User: The target is an AlpA family transcriptional regulator from Hyphomicrobiales: MNSNNTRQMLRTPEAAQYLGISASTMNKLRVYGDGPAFVKLGRTVVYDPVDLNDWLRTNRRTSTSVAA

The starting antibody Fv, numbered sequentially along its heavy (HC) and light (LC) chains, is: VH: EVQLLESGGGLVQPGGSLRLSCAASGFTFSDHAISWVRQAPGKGLEWVSSISRDGDKTYYADSVKGRFTISRDNSKNTLYLQMNSLRAEDTAVYYCARGPYSNSNSPEDEDVWGQGTTVTVSS VL: QAVLTQPASLSASPGASASLTCTLRSGISVGDQDIYWYQQKPGSPPQYLLRYASDSDKQQGSGVPSRFSGSKDASANAGILLISGLQSEDEADYYCMIFDETSIVFGGGTKLTVL

Predicted complex (target, then binder):
Amino acid sequence: MNSNNTRQMLRTPEAAQYLGISASTMNKLRVYGDGPAFVKLGRTVVYDPVDLNDWLRTNRRTSTSVAA
Amino acid sequence: EVQLLESGGGLVQPGGSLRLSCAASGFTFSDHAISWVRQAPGKGLEWVSSISRDGDKTYYADSVKGRFTISRDNSKNTLYLQMNSLRAEDTAVYYCARGPYSNSNSPEDEDVWGQGTTVTVSS
Amino acid sequence: QAVLTQPASLSASPGASASLTCTLRSGISVGDQDIYWYQQKPGSPPQYLLRYASDSDKQQGSGVPSRFSGSKDASANAGILLISGLQSEDEADYYCMIFDETSIVFGGGTKLTVL
């Protein structure tokens, strides 16, 4: 089966691990609208790794002292 | 130094409308999501609504969906809550709150709450 | 079933310890949650006390005395706020909070009386 035909979606704990943050932080980001794009399937939230990578790119920083 | 100041509360009849404001100072307002939290007399805290830092995502408690609208104007450092079709159960002190979260790569900022503004819905 | 359940009241003596519980409903594991705690005195807004996820992942609010601490009881599926060396100024309402999916959820609050 070609992996390009079926995209692996990640539940919140797996998506958080992918980003290197806690599941609780993912929930916080989701509530505040500051996190990666997600899909809500009923009560279940899932993430596409493409959207996780896009979010990481837009949140890349080079220096905290300059961003202040 | 970090401050949130609510205004716009008052006495209103059922079915009426009010617009609450929350003026922010002492921090970069556009870096933070902000929430409205209310407390009915003698009762606990109830989350009402949240808005993302740039205003493009909004969330509401089921008890207020379709009646309340959260918005923000980052150029004025101000958060708003438009409340329509008010009911007696909307009577509460309304707080704006910058939650325990920062958009920077730091782990967390300190939580900040305003002093609240009182909304009374009564005949 | 409420998402977070707190006892309505608790009494303790000055100098003693109080253990305030915040029980999560079945289907939400306390091990997966950051538990936030707030203190509210009459006539004032709530004030942030602390966040507890684990002993290595926690945050004390600015100016909050070290006698306030967080923990979890996994067997009870509960977050715990421990207040040691109780003082009369600790008499207040205490709320727990979590971020649950797309919502912010508070517990019903516990009124702590220091007698």

Model: All structures and binding outcomes discussed here are computed predictions, not measurements.

User: What does phenylalanine in place of HC Tyr101 do?

Model: This CDR-H3 tyrosine has no assignable contacts, because the starting antibody cannot be placed reliably on the target. Predicted affinity is essentially unchanged, and the starting design remains the current lead.

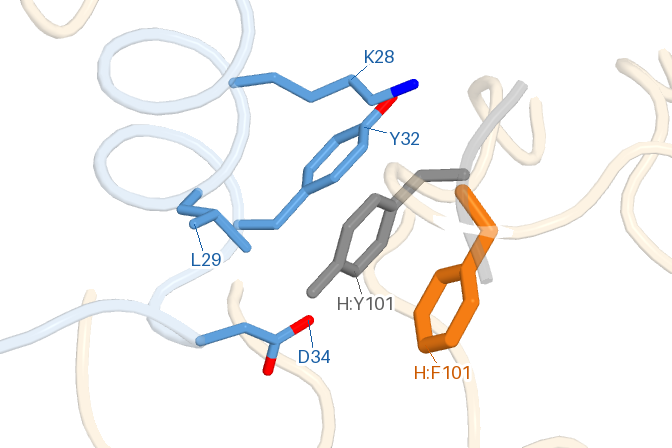
Phenylalanine (orange) in place of HC Tyr101 (gray), with target Lys28, Leu29, Tyr32 and Asp34 (blue). Here and below, any dashes link polar atoms that lie close in one sampled model; a bond that most other predictions lack is treated as absent in the text.

User: And histidine in place of LC Asp34, in CDR-L1?

Model: The mutant ranks about the same and is set aside. Removing the charge leaves the pose uncertain.

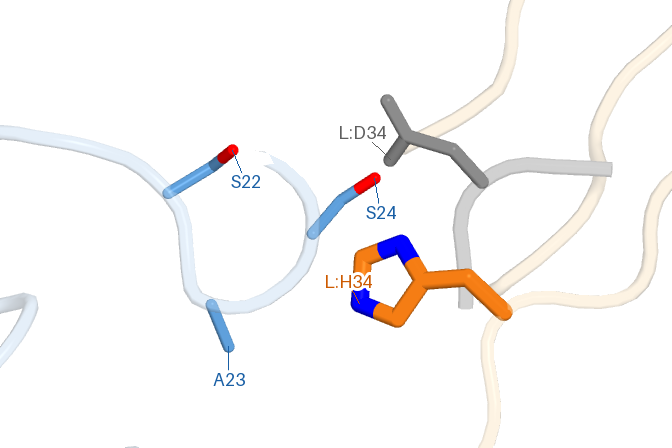
Histidine in place of LC Asp34, with target Ser22, Ala23 and Ser24.

User: Serine in place of nearby LC Asp32?

Model: Affinity is expected to stay level, with docking still unresolved, so the aspartate stays.

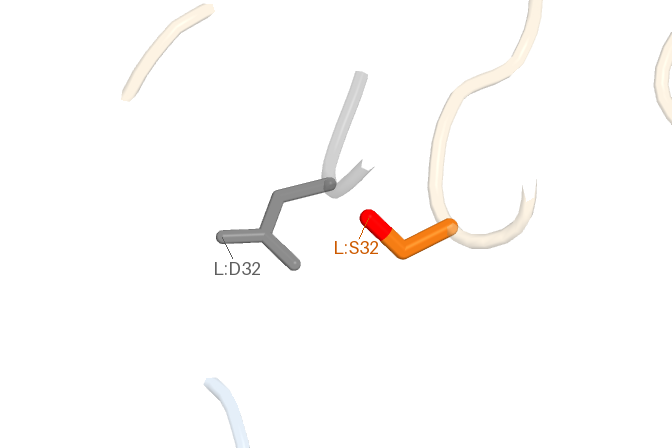
Serine in place of LC Asp32, with no target residue near enough to draw.

User: Lysine in place of HC Ser52 in CDR-H2, with phenylalanine in place of LC Thr102 in CDR-L3?

Model: The pair is computed to be neutral and is dropped. No clear binding mode emerges.

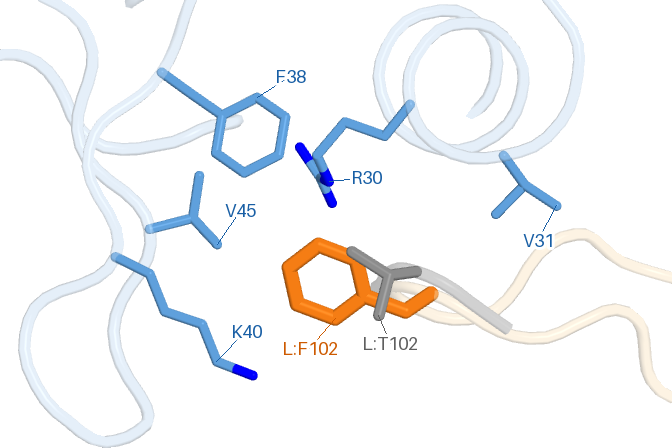
Phenylalanine in place of LC Thr102, with target Arg30, Val31 and Phe38.

User: Phenylalanine in place of HC Ile51, glutamine in place of LC Glu101, and isoleucine in place of both LC Thr102 and Ser103?

Model: This mutant roughly ties with the starting design, which stays. Making CDR-H2 and CDR-L3 more hydrophobic in this way does not settle the pose.

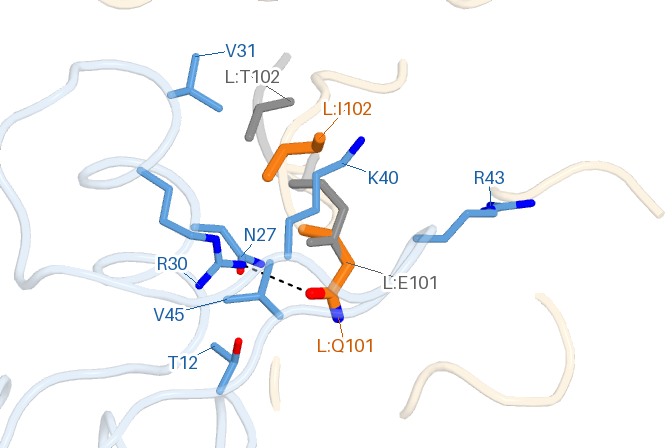
Glutamine and isoleucine in place of LC Glu101 and Thr102, with target Thr12, Arg30 and Arg43.

User: Proline in place of HC Asn105 in CDR-H3, with glycine in place of LC Ser103?

Model: Predicted affinity is far higher, making this the current lead. A credible pose appears, although HC Pro105 makes no consistent contact and LC Gly103 only grazes target Val31. Proline may stiffen its loop and glycine may make room, but their effects cannot be separated.

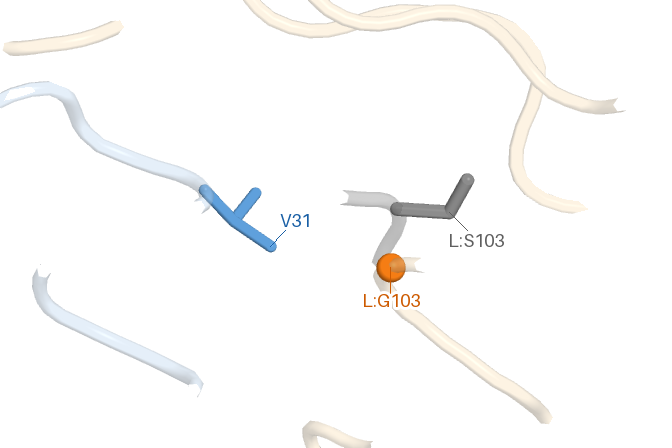
Glycine in place of LC Ser103, with target Val31.

User: On HC, what about serine in place of Asp31, tyrosine in place of His32, methionine in place of Ile34 and alanine in place of Gly99?

Model: The first three, in CDR-H1, have no stable target contacts, while Gly99 in CDR-H3 brushes target Tyr32. The mutant ranks better and becomes the current lead.

HC Ala99 and Pro100 now pack against target Tyr32, HC Trp47 against target Val31, and HC Tyr101 against target Lys28, which loses a hydrogen bond from HC Asn103. Alanine's methyl plausibly fills a gap, though CDR-H1 could contribute indirectly.

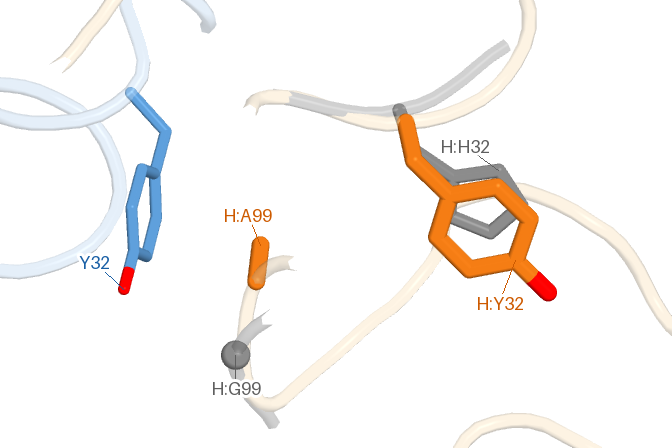
Alanine and tyrosine in place of HC Gly99 and His32, with target Tyr32.

User: How does phenylalanine in place of HC Tyr101 fare in this background?

Model: The tyrosine lies against target Lys28 and Tyr32 and hydrogen-bonds to target Asp34. The mutation is expected to reduce affinity and is dropped. Phenylalanine merely skims Lys28, suggesting that the hydroxyl anchors the ring once a pose is established.

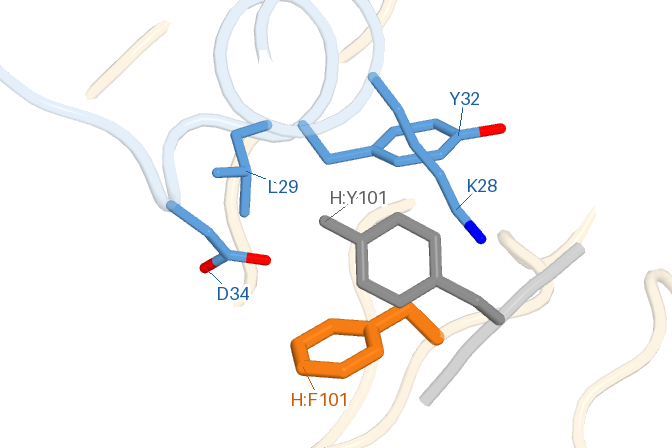
Phenylalanine in place of HC Tyr101, with target Lys28, Tyr32 and Asp34.

User: Threonine in place of HC Ser52?

Model: The serine lightly touches target Tyr32 and Gly33. Predicted affinity is far lower, so serine stays. Threonine presses closer to both, but HC Trp47 and Lys57 lose their packing against target Val31 and Gly33, and HC Asp62 loses a salt bridge to target Arg43. The branched side chain may wedge the surfaces apart.

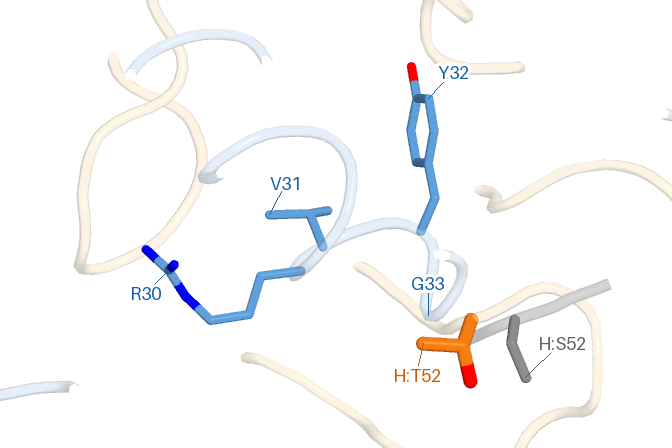
Threonine in place of HC Ser52, with target Val31, Tyr32 and Gly33.

User: Arginine in place of HC Ser50, with glutamate in place of LC Asp32?

Model: The CDR-H2 serine grazes target Val31 and Tyr32, and the aspartate grazes target Ser24. The pair ranks far worse and is discarded. The pose becomes unreliable, perhaps because arginine is too bulky here, though glutamate may share responsibility.

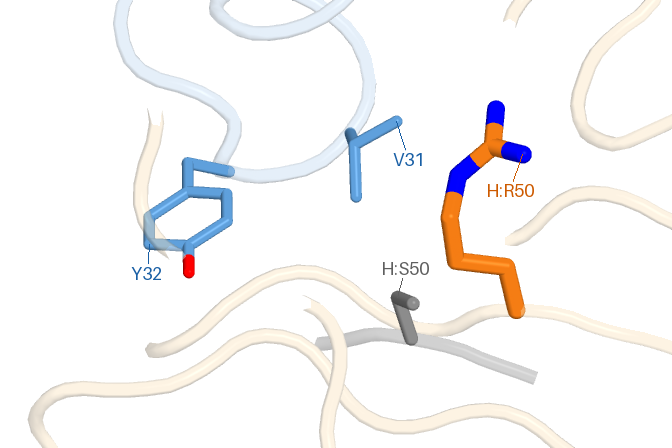
Arginine in place of HC Ser50, with target Val31 and Tyr32.

User: Arginine in place of HC Asn103, with tryptophan in place of LC Thr102?

Model: The CDR-H3 asparagine has no lasting contact, and the threonine just reaches target Arg43. Predicted affinity hardly moves, so the current lead stands. Tryptophan rests against Arg43 and hydrogen-bonds to its backbone, while target Lys28 and Arg30 change partners and target Thr12 loses a hydrogen bond. Gains and losses seem to cancel.

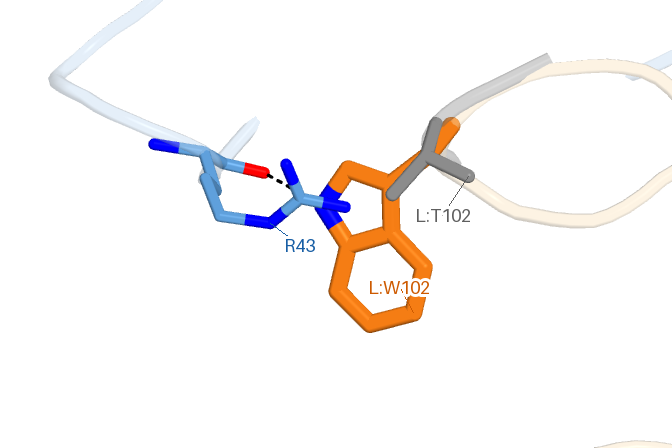
Tryptophan in place of LC Thr102, with target Arg43.

User: Isoleucine in place of HC Met34, asparagine in place of HC Asp54, arginine in place of HC Lys57 and serine in place of LC Gly103?

Model: Only the latter two touch the target consistently: the CDR-H2 lysine at target Gly33, and the glycine, faintly, at target Val31. The mutant greatly underperforms in silico and is dropped.

The pose shifts. Despite new contacts with target Arg30 and Tyr32, HC Trp47 and Pro100 lose their packing against target Val31 and Tyr32. Restoring serine might crowd Val31, but no single mutation can be blamed.

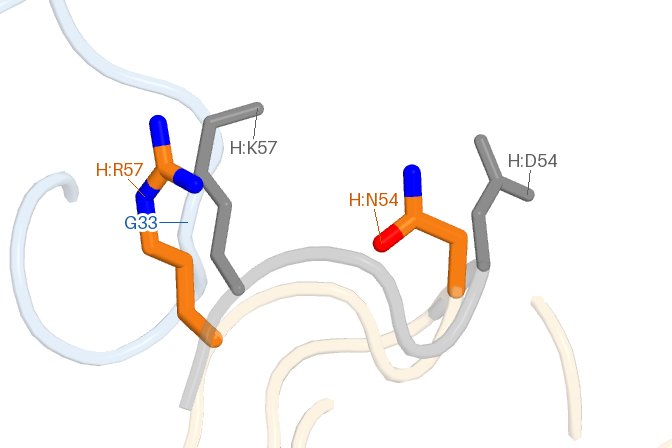
Arginine and asparagine in place of HC Lys57 and Asp54, with target Gly33.

User: Histidine in place of HC Tyr32, serine in place of HC Lys57, glycine in place of HC Ala99 and glutamate in place of LC Gln33?

Model: The tyrosine has no regular contact, the lysine and alanine sit against target Gly33 and Tyr32, and the CDR-L1 glutamine brushes target Ser24. The set is computed to be neutral and is not kept.

Packing loosens around target Val31, Tyr32 and Gly33, but a new salt bridge between HC Asp109 and target Lys28 may compensate.

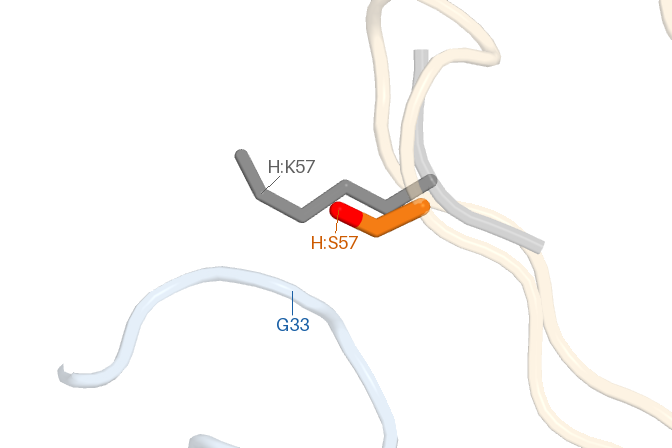
Serine in place of HC Lys57, with target Gly33.

User: Threonine in place of HC Ser102?

Model: This CDR-H3 serine has no persistent target contact. The mutation is expected to enhance affinity, and the mutant becomes the current lead.

Threonine nestles against target Tyr32 and Asp34 and hydrogen-bonds to the latter, while HC Tyr101 gives up its contacts. Target Lys28 gains a salt bridge with HC Asp109 and a hydrogen bond with the HC Glu108 backbone. The added methyl probably helps reseat the loop.

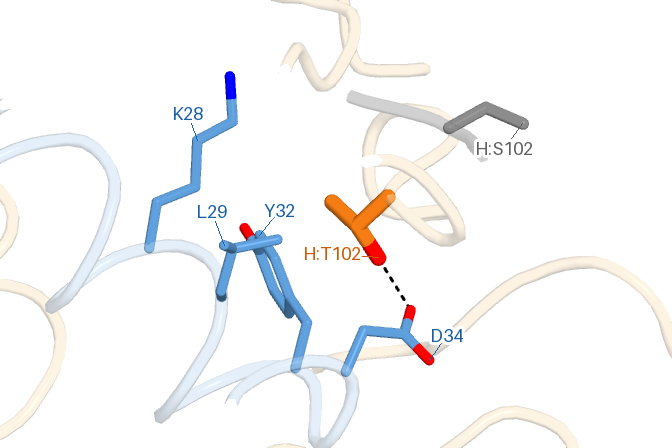
Threonine in place of HC Ser102, with the old binder overlaid on the new pose beside target Lys28, Tyr32 and Asp34.

User: Serine in place of both HC Lys57 and Thr102, with glutamate in place of both HC Pro107 and LC Gln33?

Model: The lysine meets target Gly33, the threonine target Tyr32 and Asp34, and the CDR-H3 proline target Thr25, Lys28 and Leu29. The glutamine has no stable partner. Predicted affinity is far lower, and the current lead stays.

HC Glu107 keeps none of proline's contacts, and HC Ser102 holds target Asp34 but loses Tyr32. The other two mutations appeared in a neutral mutant, so these CDR-H3 changes are the likelier cause.

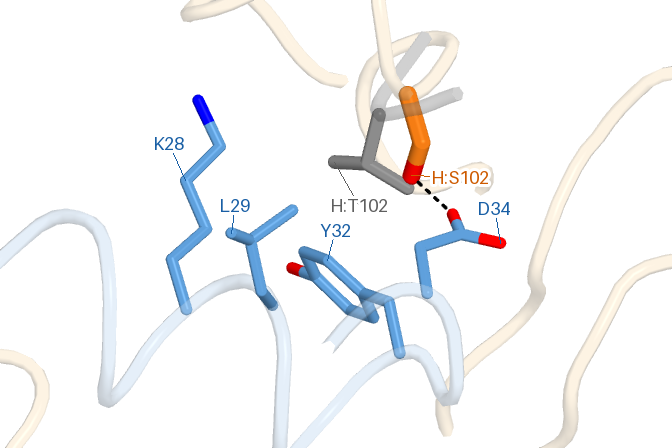
Serine in place of HC Thr102, with target Lys28, Tyr32 and Asp34.

User: Which design ranks best overall?

Model: The one carrying HC Ser31, Tyr32, Met34, Ala99, Thr102 and Pro105 with LC Gly103, whose predicted affinity is far higher than the starting design's: VH: EVQLLESGGGLVQPGGSLRLSCAASGFTFSSYAMSWVRQAPGKGLEWVSSISRDGDKTYYADSVKGRFTISRDNSKNTLYLQMNSLRAEDTAVYYCARAPYTNSPSPEDEDVWGQGTTVTVSS VL: QAVLTQPASLSASPGASASLTCTLRSGISVGDQDIYWYQQKPGSPPQYLLRYASDSDKQQGSGVPSRFSGSKDASANAGILLISGLQSEDEADYYCMIFDETGIVFGGGTKLTVL

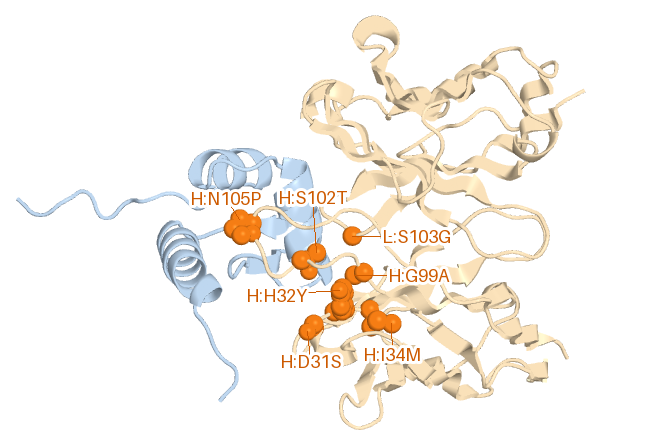
The final complex, with the target pale blue, the binder pale orange and mutated side chains as orange spheres.

User: What does this target want from a binder?

Model: The predictions favor close, largely nonpolar packing around target Val31 and Tyr32, from aromatic HC Trp47, HC Tyr59 and LC Phe99, aliphatic LC Ile104, and compact HC Ala33, Ala99 and Pro100. HC Pro107 covers more of the same helix.

Polar partners surround this core: HC Arg53 and Thr102 for target Asp34, HC Asp109 and LC Tyr36 for target Lys28, and LC Glu101 for target Arg11 and Thr12.

They also favor keeping HC Pro105 with LC Gly103, and small serines at HC 50 and 52. Avoid bulk at those serines and, more tentatively, charge at HC 107. Extra local contact is not expected to help when it costs packing around target Val31.